# Shaping a nanobody against an antibiotic biosynthesis monooxygenase

The target is antibiotic biosynthesis monooxygenase from a Deltaproteobacteria bacterium.

Target sequence: MIRVIIERKVASAMELAFHQATKRARIGAIAMDGYLGGETLRDVENHHHYIIISTWKSLGHWHQWLDSEERQQLDMELLPCLEEPESFTVTELV

Starting nanobody, numbered sequentially along the chain: EVQLVESGGGLVQPGGSLRLSCAASGSIEGIVQVAWYRQAPGKGRELVAGILSDGSTVYADSVKGRFTISRDNAKNTLYLQMNSLRPEDTAVYYCAFILADVETYDRYAYWGQGTLVTVSS

Backbone model:
């Protein structure tokens, strides 16, 4: 079981487009084999800074999601919404 | 170290056609997706068309049936054929190459400088 910590800094004019794209992508992730859950958090001191915790059975399941058609479309839709590239930190329970 | 240069923009009447080109130079290893975006004055940059890693294409609803995205891998060039142009297609058009790190799967992109398309009578 792994948890992927995802950070996104959303440009001020792009909040609506960002939420529309991520809503569609979340539905896609829930349907994927190996998806175990997710949380979307927002930084209380910077409302443009979002942290997603995405939980998967394995690294392989996470990579299958990244390669999926829906996730690739998310990449393309997110790119103009972000002030910088999104970051992933892949973690395991110790 | 990837440079993208768009060309083919210009002034065209409604109903006309333009073909945009985006030439990539430098190291382009790890490309997973390529896309065209546009930005009208006072608006955010929006996806117009893209090619996924398996070669399949996606289009914004507003351009379906009028625009065609294609890629020449031998020339590292991305194209956008724009037909039946409308005044609302007026924007600066940008290409983007999206790359993935093969070990971490981290995503990053290179952008061109943009080419202006103006559709007016």

All structures and binding outcomes here are computed by a model, not measured.

## CDR1, CDR2 and the target surface around Q72

Would V34T, G50R and S53A together be considered an affinity-maturing change?

Prediction: No, they sharply erode affinity. In the starting binder, V34 and G50 graze target M76, while S53 hydrogen-bonds to target Q72. The candidate cannot be placed reliably, so its contacts are unknown. Arginine may be too large for the space glycine occupies.

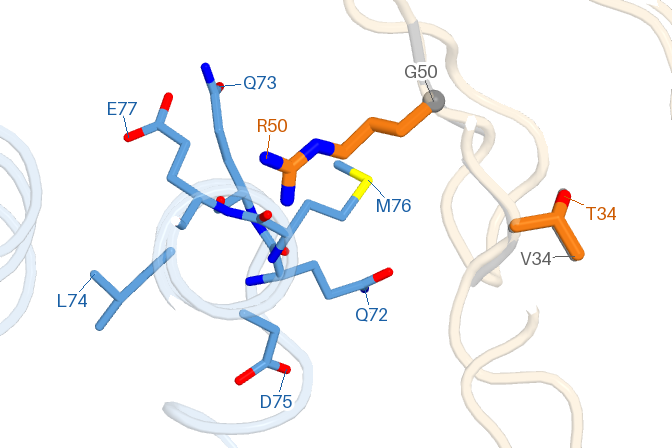
G50R and V34T are laid onto the starting pose near target Q72 and M76, with old side chains gray, new ones orange and target residues blue. Here and below, any dashes link polar atoms that lie close in one sampled model; the discussion ignores those that don't recur across predictions.

Is the V32I, D54Y, A100R candidate likely to gain or lose affinity?

Prediction: Likely to gain a great deal, and it becomes the current lead. In CDR3, A100 has no stable partner, whereas R100 forms a salt bridge with target D67. The binder's new Y54 brushes target D67 and Q72, and I32, like valine, only grazes Q72. Binder S56 also gains a hydrogen bond to target E69. Removing an acid and adding a base plausibly suits this acidic patch.

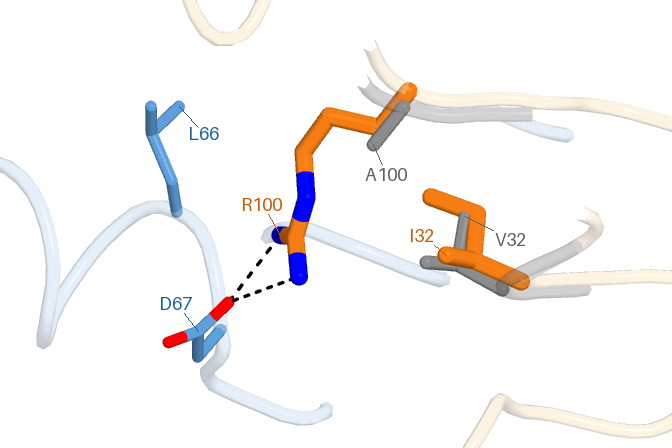
A100R and V32I are shown with target L66 and D67.

If G50V, L52Q and S53P were adopted, would they be worth keeping?

Prediction: No, binding declines steeply. In the current lead, L52 rests against target E69, Q72 and M76. Glutamine there makes only glancing contacts, and proline at 53 loses the hydrogen bonding to Q72. The binder shifts, with V50 meeting target L79, which suggests that this CDR2 stretch helps set its position.

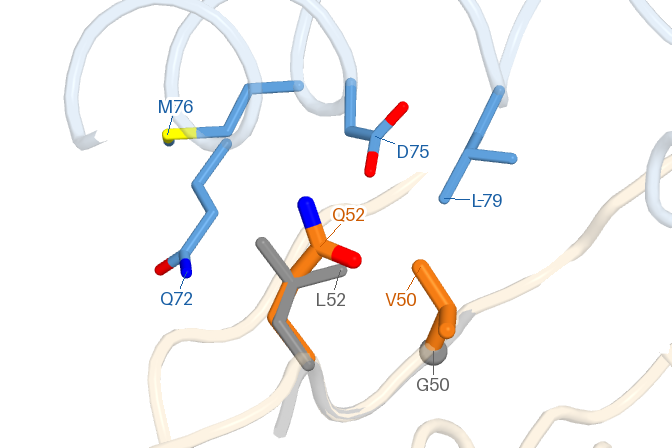
L52Q and G50V appear near target Q72, M76 and L79, with the old binder laid onto the new pose.

## The core at target M76 and the flanks at H63 and E69

Do A35L, Y105S and Y108F improve or worsen binding?

Prediction: They worsen it. Binder A35 sits lightly against target M76, but leucine meets target P85 in a shifted pose, perhaps for lack of room. Binder S105 hydrogen-bonds to target H63, giving up tyrosine's packing against H63 and L66. Position 108 has no lasting contact either way.

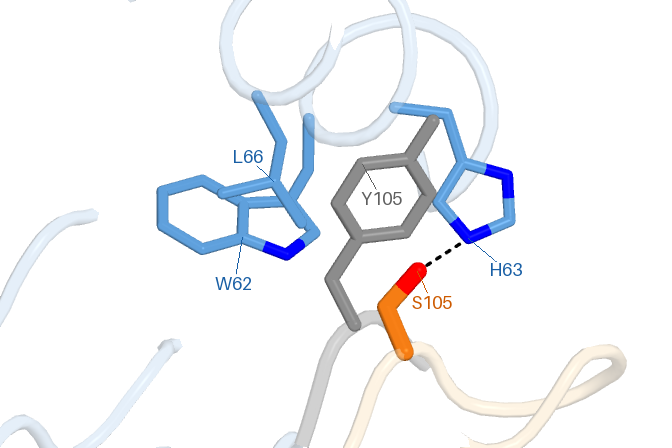
Y105S appears beside target H63 and L66, with the old binder laid onto the new pose.

Would Q33E, A35D and S53N count as affinity maturation?

Prediction: No, affinity erodes severely. The current lead's Q33 lies against target Q72 and M76, and its S53 hydrogen-bonds to Q72. No dependable pose emerges for the candidate. Burying two acids near a methionine, with target D75 nearby, is probably costly.

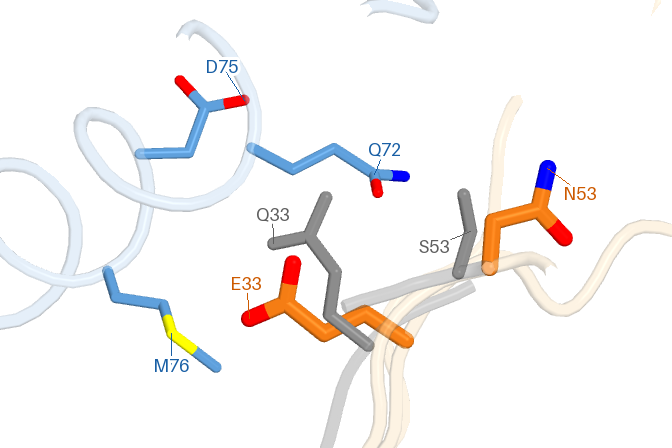
Q33E and S53N are shown with target Q72, D75 and M76.

Is affinity likely to rise or fall with V58Y and Y105L?

Prediction: Likely to fall. In CDR2, V58 covers target M76, whereas tyrosine lies against target Q73. In CDR3, L105 keeps target H63 but loses L66. Each mutation gives up a hydrophobic contact, and either could be responsible.

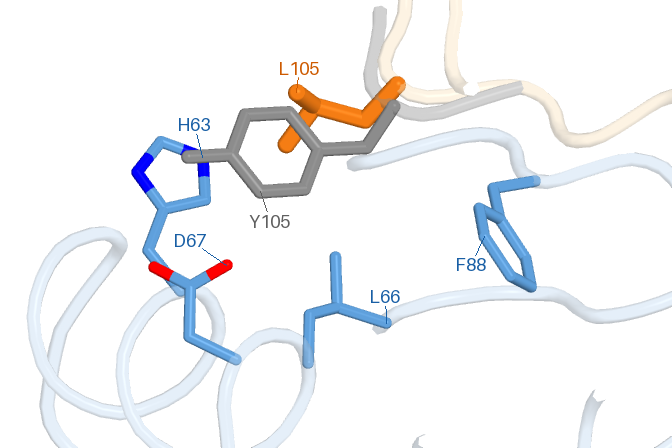
Y105L is shown with target H63, L66, D67 and F88.

Would Q33H, G50D and Y108P be worth keeping for binding?

Prediction: No, binding drops heavily. The model finds no convincing arrangement to replace the one in which binder Q33 and G50 border target M76. Aspartate may bury a charge there, and proline could distort CDR3 even though Y108 has no regular target partner.

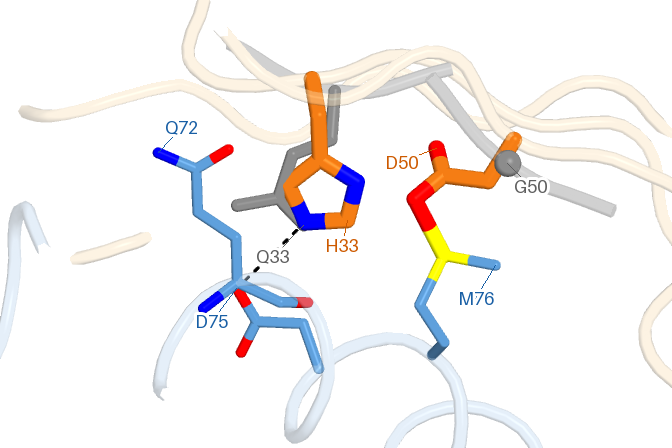
Q33H and G50D are shown with target Q72, D75 and M76.

Can you tell whether S56K, V102P and D106N improve or worsen binding?

Prediction: Neither; they look neutral and are not carried forward. Binder K56 replaces serine's hydrogen bond to target E69 with packing and a salt bridge. Position 102 stays out of contact, and N106 loses aspartate's faint touch on target F88. Salt bridges often add little when both charges must shed water to form them.

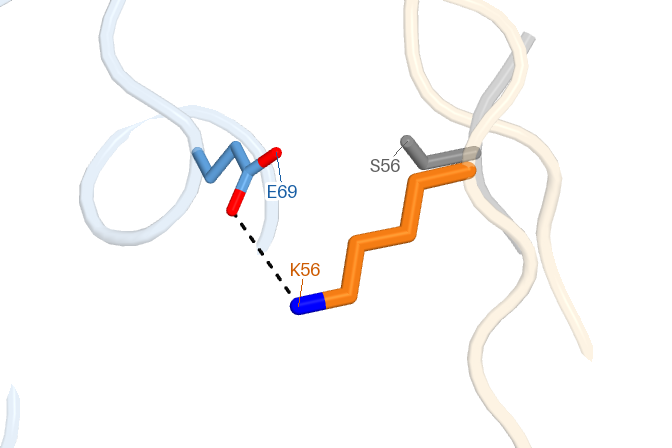
S56K is shown beside target E69.

## CDR3, CDR2 and the target acids D67 and D75

Would G50V with R107W mature affinity?

Prediction: No, it erodes affinity greatly. Binder R107 forms a salt bridge with target D75 and leans on F88. Tryptophan loses the bridge, and the binder adopts a different pose, with W107 against target F88 and their backbones hydrogen-bonded. Valine at 50, now grazing target L79 instead of M76, may share the blame.

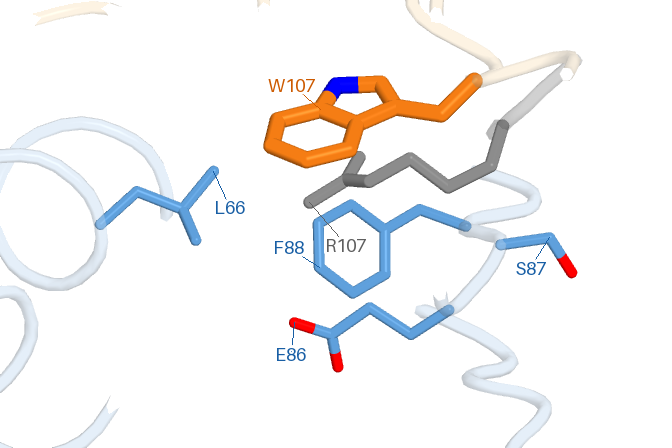
R107W appears near target L66, E86 and F88, with the old binder laid onto the new pose.

Is the V34G, R100H, Y105Q candidate likely to gain or lose affinity?

Prediction: Likely neither, so the current lead stays. Binder H100 loses the salt bridge to target D67, Q105 keeps target L66 but not H63, and position 34 still grazes target M76. Possibly in compensation, binder A35 settles against M76 and R107 hydrogen-bonds to the backbone of L66.

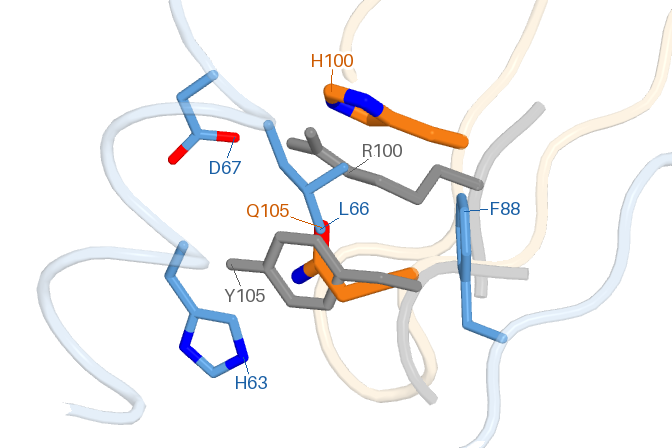
Y105Q and R100H are shown with target H63, L66 and D67.

If G50R and Y54R were adopted, would binding benefit?

Prediction: No, it declines sharply. Binder G50 lightly touches target M76, and Y54 skims target D67 and Q72. With arginines, no reliable pose is found. Positive charge might suit the nearby acids, but crowding at position 50 probably outweighs any attraction.

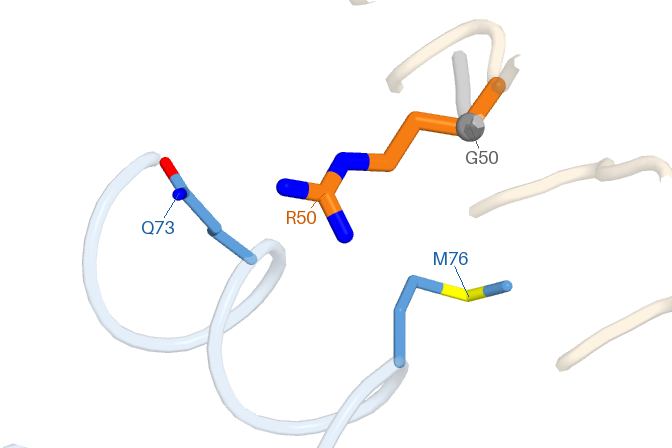
G50R is shown with target Q73 and M76.

Can you tell whether S53Y and R107V improve or worsen binding to the target?

Prediction: They improve it, and this candidate becomes the current lead. Binder Y53 retains the backbone hydrogen bond to target Q72. V107 still rests on target D75, shedding both arginine's salt bridge and its closeness to the like-charged target R71. Binder R100 switches its bridge from target D67 to D75, itself approaching R71. Added packing, of binder A35 on target M76 and binder V58 on target Q73, may explain the gain.

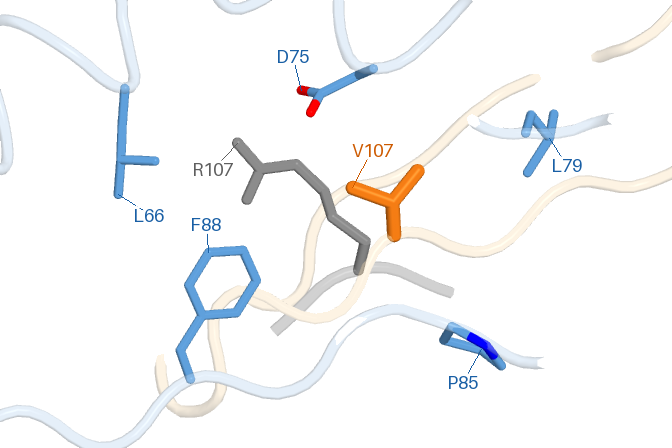
R107V is shown with target L66, D75, L79 and F88.

Would I51L with R100T be an affinity-maturing change?

Prediction: No, affinity falls a long way. Binder position 51 only skims target M76 with either side chain. Threonine at 100 loses the salt bridge to target D75, while binder V107 leaves D75 and Y105 loses contacts with target H63 and F88. With no arginine at 107, the one at 100 may matter more, although I51L could also contribute.

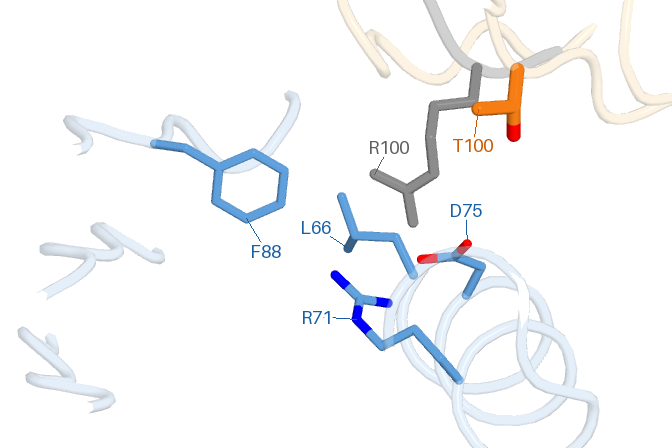
R100T is shown with target L66, R71 and D75.

## The loops around target E69, Q72 and M76

Are Q33A, L52S and V107R likely to raise or lower affinity?

Prediction: Likely to raise it, making this the current lead. Binder A33 keeps target M76 but releases Q72, and S52 only brushes the surface leucine covered. Binder I32 now packs against target Q72 and D75, perhaps because smaller neighbors allow a closer fit. The restored R107 pairs with target D75 and hydrogen-bonds to the L66 backbone, while R100 returns to target D67.

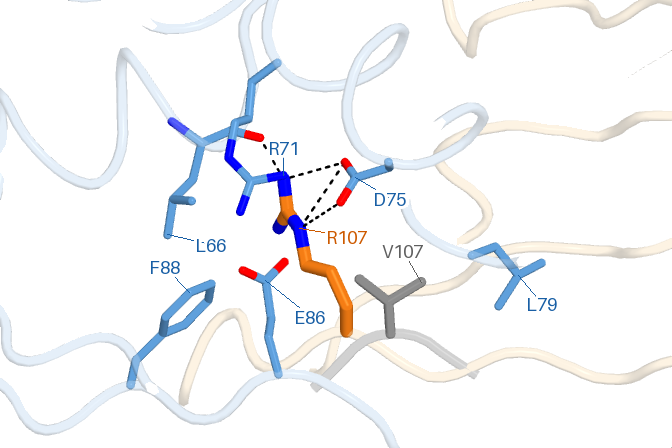
V107R is shown with target L66, R71, D75 and F88.

Would S52D and D106I be worth adopting?

Prediction: No, binding declines. Unlike serine, binder D52 hydrogen-bonds to target Q73, but it also presses a negative charge against target E69. Binder I106 turns a faint touch on target F88 into packing. Charge repulsion, along with the lost hydrogen bond between binder Y53 and target Q72, may outweigh these additions.

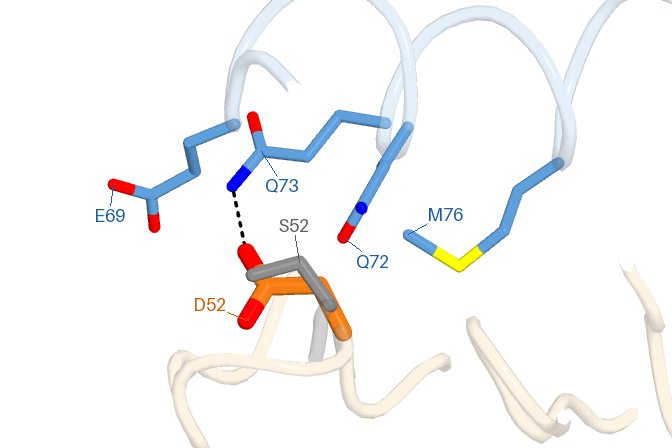
S52D is shown with target E69, Q72, Q73 and M76.

Do I51V, Y54R and A96I improve or worsen binding?

Prediction: They worsen it greatly. Binder R54 replaces tyrosine's light contacts with a salt bridge to target E69 and a hydrogen bond to Q72, while position 51 still grazes target M76. However, the pose shifts, moving binder position 96 from target L79 toward P85, and binder A33 and Y37 lose their packing and hydrogen bond, respectively, with M76. The new polar contacts apparently cannot repay a displaced core.

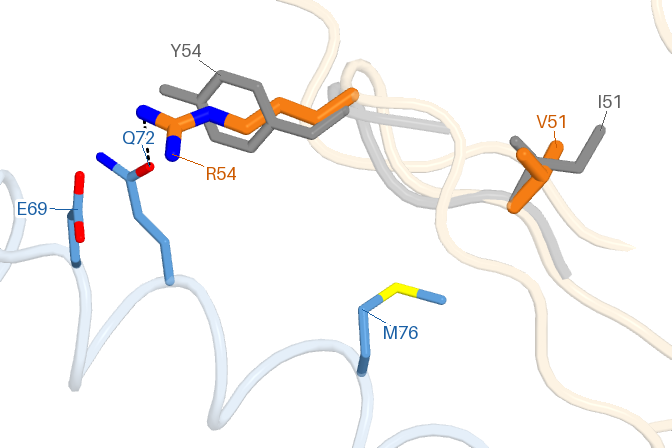
Y54R and I51V appear near target E69, Q72 and M76, with the old binder laid onto the new pose.

## The whole interface

The best design carries V32I, Q33A, L52S, S53Y, D54Y and A100R. It is predicted to bind far better than the start, and its interface is modelled with confidence.

Final sequence: EVQLVESGGGLVQPGGSLRLSCAASGSIEGIIAVAWYRQAPGKGRELVAGISYYGSTVYADSVKGRFTISRDNAKNTLYLQMNSLRPEDTAVYYCAFILRDVETYDRYAYWGQGTLVTVSS

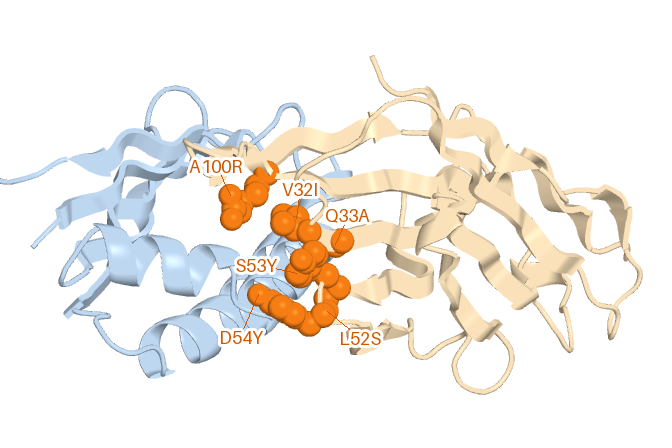
The final complex shows the target in pale blue and the binder in pale orange, with side chains that differ from the start as orange spheres.

The predictions favor a largely hydrophobic cradle for the target's helical M76, L79 and P80. Binder A33, A35, L47, V58 and I98 surround M76, and Y37 hydrogen-bonds to its backbone. Binder Y37, I98, A109 and W111 cover L79, while Y37 and R45 meet P80.

Around that core, they favor binder arginines at 100 and 107 facing target D67 and D75, a backbone hydrogen bond from position 53 to target Q72, and a hydrogen-bond donor at 56 for target E69. Binder Y105 spans target H63 and L66. Some combinations tolerate glutamine at 105 or the loss of one arginine, but every lead keeps a salt bridge to D75.

The predictions argue against enlarging binder G50 or A35, placing acids near target M76 or E69, and trading the core's position for new contacts at the edge. Because every candidate combines mutations, these preferences remain inferences about the individual positions.